# Designing a nanobody against a PadR-domain protein

The target is the transcription regulator PadR N-terminal domain-containing protein from Actinomycetes.

Target sequence: MVGDMTIPLAPPSFWILTALASHRRHGYEILQVAATASDGRVSLKVPTLYAALERLEANGSIRADGEEIVNGRARRYFVITDEGAARLSEEVDSMEQAARAARAQLTTHKSAFAFTPAALA

Starting nanobody, numbered sequentially along the chain: QVQLQESGGGLVQPGGSLRLSCAASGRTDDKVVMGWFRQAPGKGREFVASIFSPLGMIDYTDSVKGRFTISRDNAKNTMYLQMNNLKPEDTATYYCARDDEGNFKRGEEYYDHWGQGTQVTVSS

A model of the two together, with the target as the first chain:
Amino acid sequence: MVGDMTIPLAPPSFWILTALASHRRHGYEILQVAATASDGRVSLKVPTLYAALERLEANGSIRADGEEIVNGRARRYFVITDEGAARLSEEVDSMEQAARAARAQLTTHKSAFAFTPAALA
Amino acid sequence: QVQLQESGGGLVQPGGSLRLSCAASGRTDDKVVMGWFRQAPGKGREFVASIFSPLGMIDYTDSVKGRFTISRDNAKNTMYLQMNNLKPEDTATYYCARDDEGNFKRGEEYYDHWGQGTQVTVSS
Repeated sequence: MVGDMTIPLAPPSFWILTALASHRRHGYEILQVAATASDGRVSLKVPTLYAALERLEANGSIRADGEEIVNGRARRYFVITDEGAARLSEEVDSMEQAARAARAQLTTHKSAFAFTPAALA
Repeated sequence: QVQLQESGGGLVQPGGSLRLSCAASGRTDDKVVMGWFRQAPGKGREFVASIFSPLGMIDYTDSVKGRFTISRDNAKNTMYLQMNNLKPEDTATYYCARDDEGNFKRGEEYYDHWGQGTQVTVSS
């Protein structure tokens, strides 16, 4: 089980933190944002979402932020914490470094077409 | 390994109410998506409502919002559909279903286990 900040974020945790980085959201919105932000590559299953939310809450990366009554039912909301945002930022930096390393290797690949390097932030 | 059994259907006048139950037996789990579908004569099976209780996630098709309420009693492994202000167009066979993978999507293809159905007839 992951509780160590030096271990890469599992994909569900990455997309949950990404979805919560800009807004307070409930579970349904997190699923929708993850699907949109990943260009449809990520479709979180609800049990996976639930387990990842529990894990992120337990390690302080997110916190519950109230409920809203929708159709007579409580809808749980979450927010990212400063710790969660820092963790997401570290993961993004690591991903950018990995992408740069891979692209550098790809530019030495013998091919009919040159590979244009992506702009760096 | 899971068996689903609906009950509570019947004949009711427009504006009336019914409560459907879906009892689950066998291998049960409270961390699955449960749903209700319905099929009117001559039509395809259509989504009505779904629930994932641990996060309070609920979805309704537009035509039943405000009239129907889905709920689940995890201790009894039973899901309910409270149907109020019933209309003739609600006449259908109602099925409960379980989505083991937790897709939380409206297509019937996402549901792995089905009950036998219970008839609801709304007649003026």

Every structure and binding outcome here is computed, and none is measured.

## Round 1: Met57 to Val, Asn103 to Val

What happens when valine replaces both Met57, which lies against the target's Gly27, Tyr28, Leu31, Val46 and Leu49, and Asn103, which hydrogen-bonds to the target's Lys45?

Predicted affinity falls, and no reliable pose emerges. Valine lacks both methionine's reach and asparagine's polar group, so either mutation could be responsible.

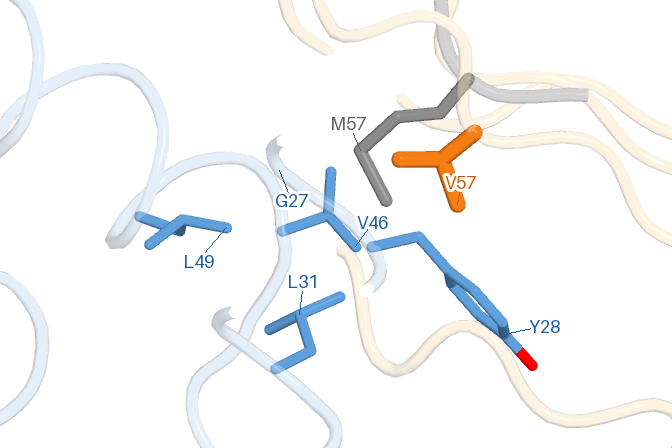
Met57 to Val (old side chain gray, new orange), with the target's Gly27, Tyr28, Leu31, Val46 and Leu49 in blue. Only one of the repeated predictions is pictured each time, with dashes for its possible hydrogen bonds; the description keeps to bonds found in a majority of the models.

## Round 2: Gly56 to Ser, Phe104 to Leu

Gly56 in CDR2 grazes the target's Ala74, and Phe104 in CDR3 rests on the target's Tyr28 and Val46. How do serine and leucine compare?

Predicted binding is essentially unchanged, so the starting design remains the running best. Ser56 hydrogen-bonds to the backbone of Ala74, while Leu104 keeps phenylalanine's partners, suggesting that an aromatic ring is optional there.

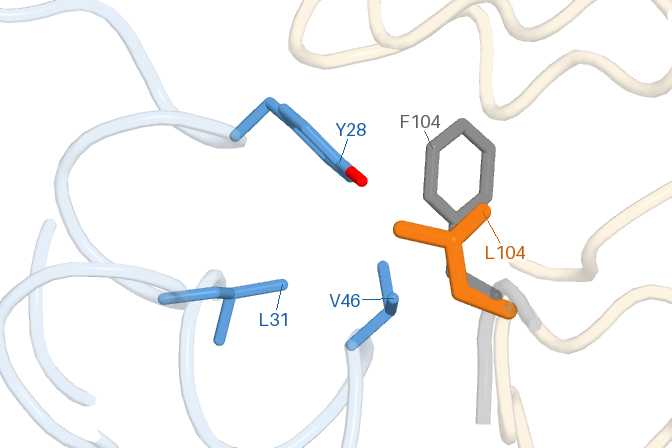
Phe104 to Leu, beside the target's Tyr28, Leu31 and Val46.

## Round 3: Gly102 to Asp

Gly102 in CDR3 forms a backbone-to-backbone hydrogen bond with the target's Val46. What does aspartate do here?

Predicted affinity falls sharply, leaving no dependable pose. Such a close backbone approach may leave little room for a side chain, or require a bend that glycine makes most easily.

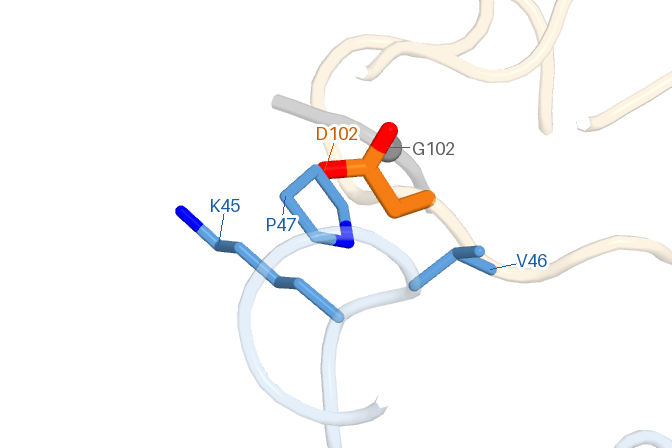
Gly102 to Asp, near the target's Lys45, Val46 and Pro47.

## Round 4: Gly102 to Gln

How does uncharged glutamine fare in place of that glycine, at the backbone bond to the target's Val46?

This mutation is predicted to be very harmful too, and the binding mode is uncertain. With a neutral side chain also costly, crowding or backbone shape is a likelier explanation than charge.

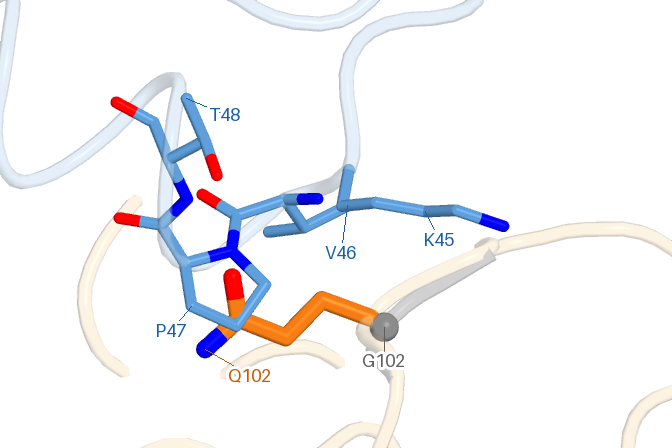
Gly102 to Gln, overlaid on the earlier pose with the target's Lys45, Val46, Pro47 and Thr48.

## Round 5: Ile51 to Val, Gly102 to Leu

Ile51 in CDR2 only brushes the target's Arg73. What if it shortens to valine while Gly102, bonded to the target's Val46, becomes hydrophobic leucine?

The design ranks worse and cannot be placed with confidence. Losing glycine is the likely cause, given the earlier rounds, though the effect of Val51 is not isolated.

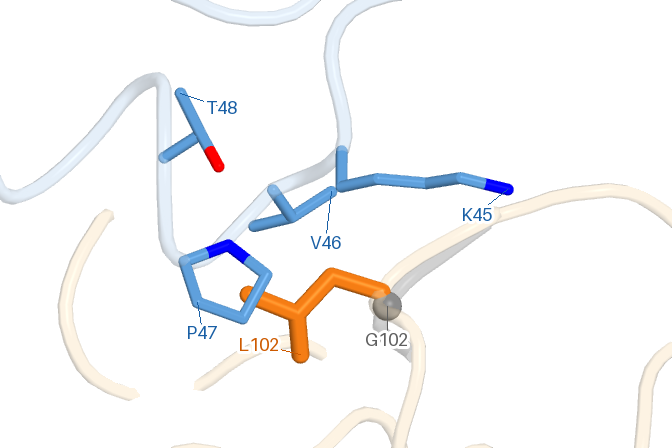
Gly102 to Leu, overlaid on the earlier pose with the target's Lys45, Val46, Pro47 and Thr48.

## Round 6: Phe52 to Gly, Gly102 to Asn

Phe52 in CDR2 covers the target's Val46 and Tyr50, and Gly102 meets the backbone of that same valine. What follows when they become glycine and asparagine, respectively?

Predicted binding is much weaker, with no convincing pose. Removing the ring probably uncovers hydrophobic helix surface, but the change at 102 could account for the drop by itself.

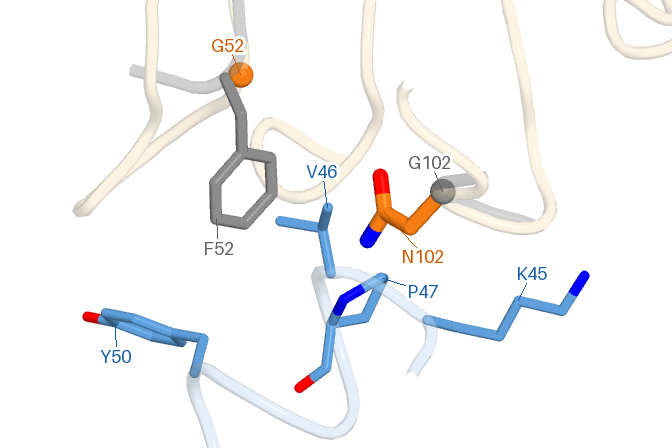
Phe52 to Gly and Gly102 to Asn, overlaid on the earlier pose with the target's Lys45, Val46, Pro47 and Tyr50.

## Round 7: Phe104 to Ile

Can isoleucine stand in for Phe104 against the target's Tyr28 and Val46?

The mutation is predicted to be harmless but brings no gain, and it is not kept. Ile104 holds both partners, although the binder's Val33 loses touch with Val46. Like leucine, it seems to supply enough hydrophobic surface.

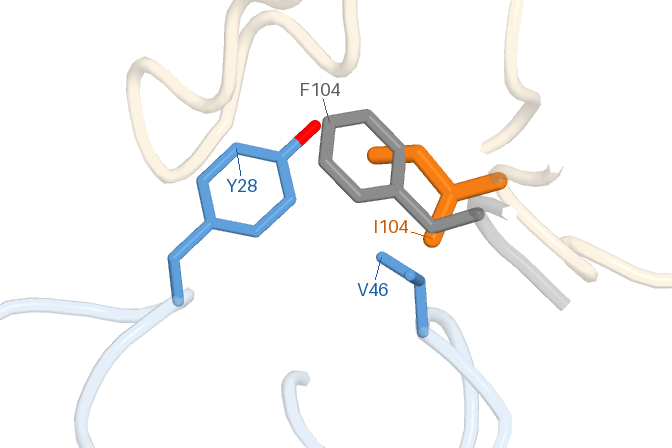
Phe104 to Ile, beside the target's Tyr28 and Val46.

## Round 8: Ile58 to Phe

Ile58 in CDR2 leans on Arg73, in one of the target's strands. What difference does phenylalanine make?

Predicted affinity rises, and this becomes the running best. Phe58 retains Arg73 and also reaches the target's Val70 and Arg75, while the binder's Asp59 gains a hydrogen bond to the target's Tyr28. A broad ring probably covers valine and the long arginine side chains more fully.

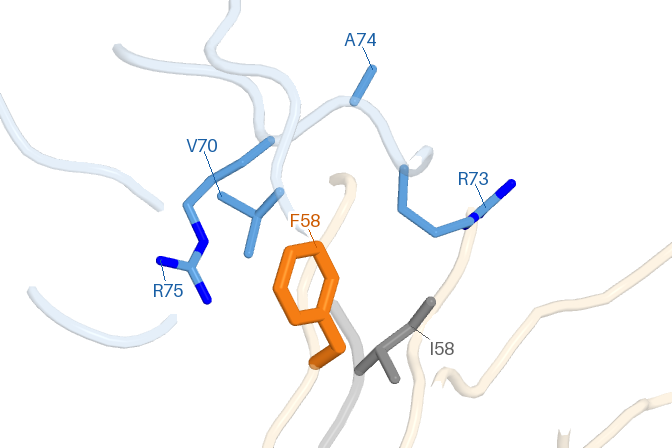
Ile58 to Phe, among the target's Val70, Arg73, Ala74 and Arg75.

## Round 9: Leu55 to His, Phe104 to Ile

Leu55 in CDR2 nestles among the target's Leu49, Tyr50 and Leu53, and Phe104 now touches the target's Tyr28, Leu31 and Val46. What do histidine and isoleucine bring to these sites?

Predicted binding is greatly reduced, and the pose is unresolved. Ile104 was tolerated earlier, so suspicion falls on His55, whose polar ring may fit this hydrophobic helix patch poorly.

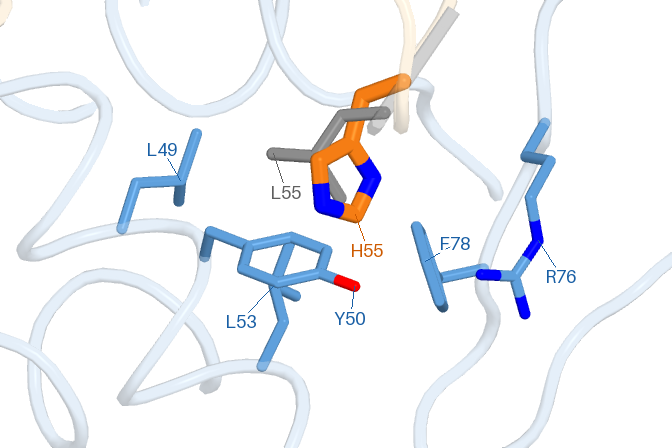
Leu55 to His, with the target's Leu49, Tyr50, Leu53, Arg76 and Phe78.

## Round 10: Met57 to Gln, Phe58 to Leu

Met57 fills the space by the target's Gly27, Tyr28, Leu31, Val46 and Leu49, while Phe58 spans the target's Val70, Arg73 and Arg75. How do glutamine and leucine serve in their places?

The pair ranks far worse, without a trustworthy pose. Glutamine brings polarity to a largely hydrophobic site and leucine gives up the ring's breadth, so both may contribute.

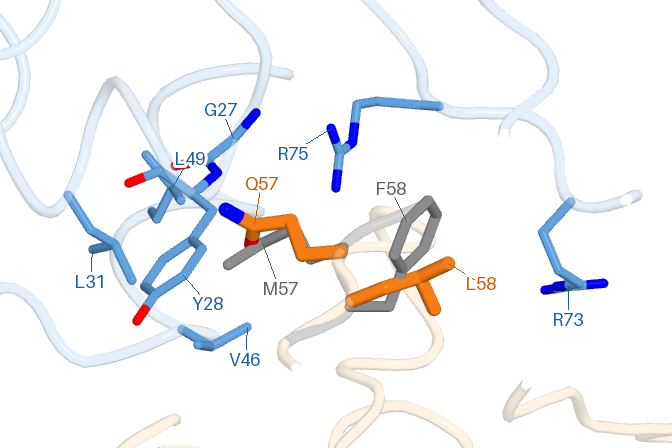
Met57 to Gln and Phe58 to Leu, overlaid on the earlier pose with the target's Gly27, Tyr28, Leu31, Val46, Leu49, Arg73 and Arg75.

## Round 11: Asn103 to Leu, Phe104 to Leu

Asn103 hydrogen-bonds to the target's Lys45, and Phe104 sits against the target's Tyr28, Leu31 and Val46. What if both become leucine?

Predicted binding is weaker, and no clear pose forms. Since Leu104 was tolerated in round 2, the likelier cost is Leu103, which, like valine, offers lysine no polar partner.

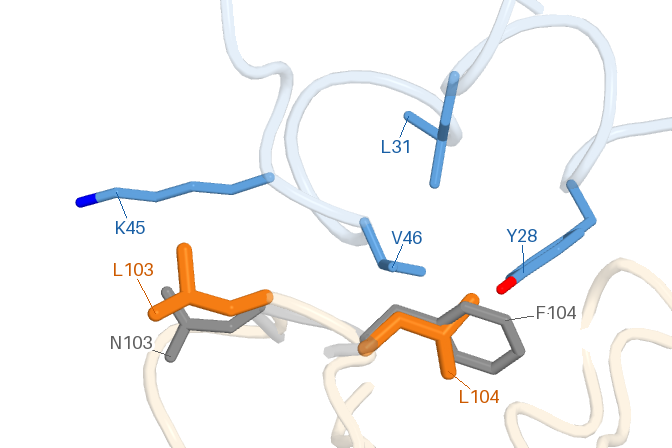
Asn103 to Leu and Phe104 to Leu, near the target's Tyr28, Leu31, Lys45 and Val46.

## Round 12: Phe52 to Pro

How does proline perform where Phe52 lies across the target's Val46 and Tyr50?

Predicted affinity falls steeply, and the pose becomes uncertain. Proline, like glycine, cannot supply the ring's hydrophobic coverage, and it may also distort CDR2.

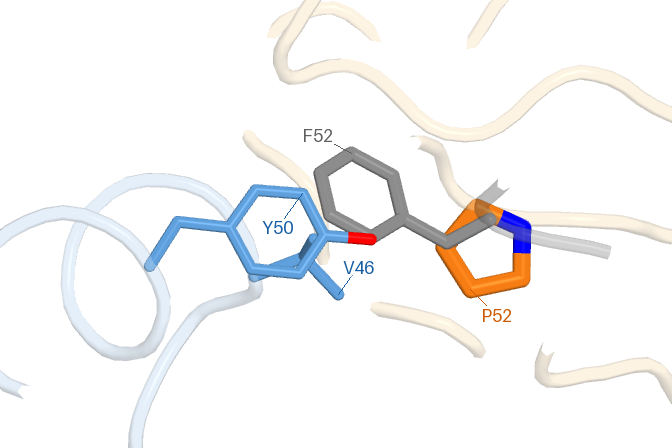
Phe52 to Pro, facing the target's Val46 and Tyr50.

## Round 13: Gly56 to Arg, Asp59 to Glu

Gly56 skims the target's Ala74 and Arg75, and Asp59 hydrogen-bonds to the target's Tyr28. What comes of lengthening them to arginine and glutamate?

Predicted binding is improved, and both mutations join the running best. Arg56 forms a salt bridge with the target's Glu67 and lies along Ala74 and Arg76, while Glu59 touches Tyr28 without the hydrogen bond.

Backbone hydrogen bonds appear from the binder's Phe58 and Ile70 to the target's Arg75 and Arg73, respectively. The binder's Pro54 loses one to Arg76, and Met57 leaves the target's Val46. The salt bridge plausibly helps, but neither mutation is tested alone.

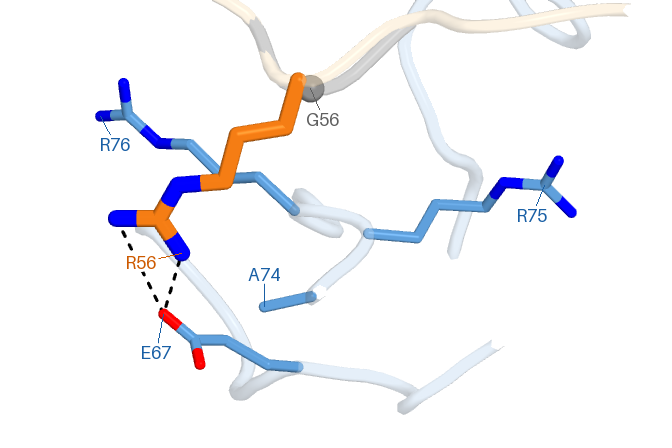
Gly56 to Arg, with the target's Glu67, Ala74, Arg75 and Arg76.

## Round 14: Asn103 to Asp, Arg106 to Pro

Asn103 hydrogen-bonds to the target's Lys45, whereas Arg106, also in CDR3, has no lasting target contact. What is the effect of aspartate and proline, respectively?

The pair is predicted to be helpful and is carried into the running best. Asp103 forms a salt bridge with Lys45 as the binder's Glu101 loses its own, and Glu59 gains one with the target's Arg75. The binder's Met57 and Ser71 slip away from the target's Leu31 and Arg73, respectively.

Charge pairing may explain the gain, though Pro106, still without steady contact, could help by stiffening the loop.

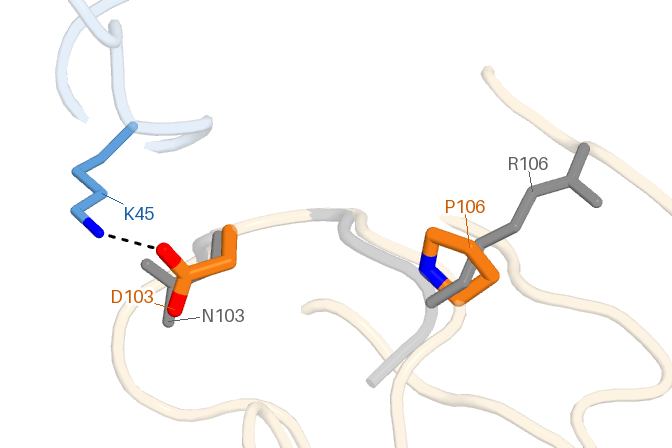
Asn103 to Asp and Arg106 to Pro, with the target's Lys45.

## Round 15: Arg56 to Gln, Gly102 to Asn

Arg56 pairs with the target's Glu67 and lies along Ala74 and the like-charged Arg76, while Gly102 bonds to the target's Val46. Where do glutamine at 56 and asparagine at 102 lead?

Predicted binding is far weaker. Gln56 keeps only Arg76, and the binder's Phe52 loses the target's Tyr50. Asn102 preserves the backbone bond and touches the target's Pro47, so that bond alone is not enough. The missing salt bridge and added bulk at 102 may both matter.

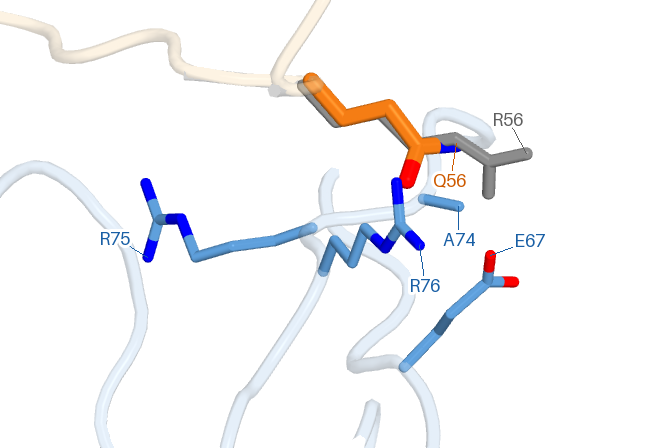
Arg56 to Gln, with the target's Glu67, Ala74, Arg75 and Arg76.

## Round 16: Pro54 to Gly, Arg56 to Glu

Pro54 in CDR2 rests on the target's Tyr50, and Arg56 sits between the target's Glu67 and Arg76. What happens with glycine at 54 and the opposite charge at 56?

Predicted affinity falls. Gly54 hardly reaches Tyr50, and Glu56, though still against the target's Ala74 and Arg76, puts a negative charge near Glu67. Repulsion and lost packing are both plausible causes.

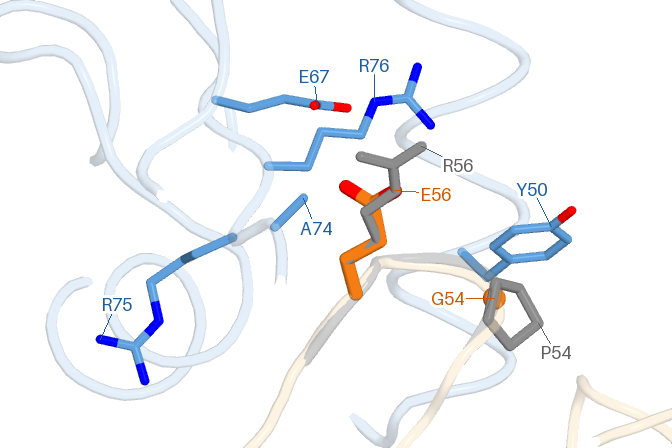
Pro54 to Gly and Arg56 to Glu, with the target's Tyr50, Glu67, Ala74, Arg75 and Arg76.

## Round 17: Phe52 to Gln, Arg56 to Gly

Phe52 covers the target's Val46 and Tyr50, and Arg56 bridges to the target's Glu67. What if the first becomes glutamine and the second returns to glycine?

The design ranks much worse. Gln52 keeps Val46 but loses Tyr50, Gly56 has no salt bridge, and the binder's framework Phe68 loses a backbone bond to the target's Asn71. Both the helix and strand contacts thin out, which probably explains the drop.

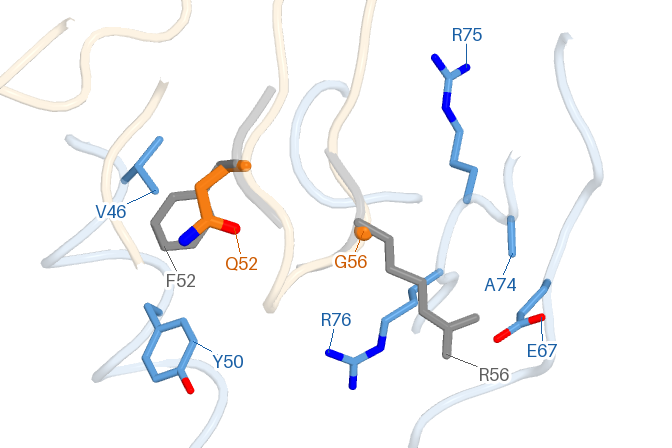
Phe52 to Gln and Arg56 to Gly, with the target's Val46, Tyr50, Glu67, Ala74, Arg75 and Arg76.

## Round 18: Leu55 to Trp

How does tryptophan suit the spot where Leu55 meets the target's Leu49, Tyr50 and Leu53?

Predicted binding is sharply reduced. Trp55 keeps Tyr50 and Leu53 and reaches the target's Glu54, Arg76 and Phe78, but loses Leu49. Despite the wider contact, its ring, like histidine's, probably fits less snugly than leucine.

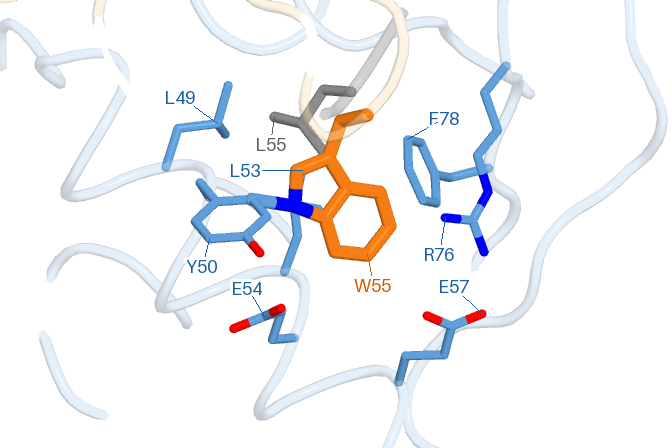
Leu55 to Trp, among the target's Leu49, Tyr50, Leu53, Glu54, Glu57, Arg76 and Phe78.

## What this target wants

The overall best is the round 14 design, carrying Gly56 to Arg, Ile58 to Phe, Asp59 to Glu, Asn103 to Asp and Arg106 to Pro. Its predicted binding is far stronger than the starting design's, and its modelled interface is confident.

Final sequence: QVQLQESGGGLVQPGGSLRLSCAASGRTDDKVVMGWFRQAPGKGREFVASIFSPLRMFEYTDSVKGRFTISRDNAKNTMYLQMNNLKPEDTATYYCARDDEGDFKPGEEYYDHWGQGTQVTVSS

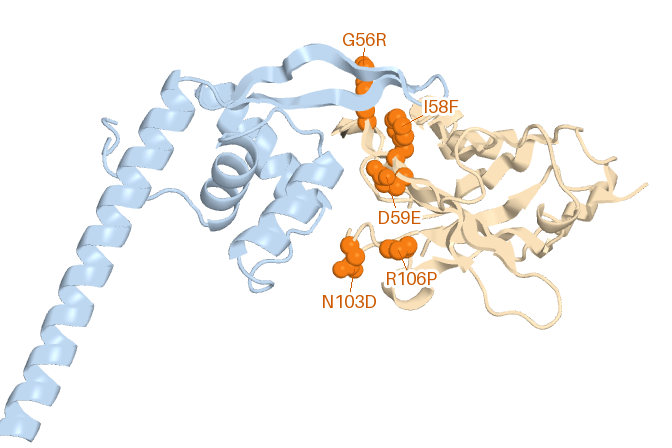
The final complex, with the target pale blue, the binder pale orange and side chains that differ from the start as orange spheres.

Against the target's helices, the predictions favor hydrophobic side chains of the right shape: the binder's Phe52 over Val46 and Tyr50, Leu55 beside Leu49, Tyr50 and Leu53, and probably Pro54 and Met57. Position 104 tolerates phenylalanine, leucine or isoleucine.

Along the target's strands, they favor an aromatic ring at binder position 58, arginine at 56 facing Glu67, and glutamate at 59 near Arg75. In CDR3, they favor glycine at 102 against the target's Val46 and aspartate at 103 facing Lys45. The evidence for these charged residues comes from paired mutations, so their individual value is less certain.

The predictions argue against any side chain at 102, removing the aromatic ring at 52 and putting a bulky ring at 55. More tentatively, they disfavor a short or polar residue at 57, a negative charge at 56 and a hydrophobic residue at 103.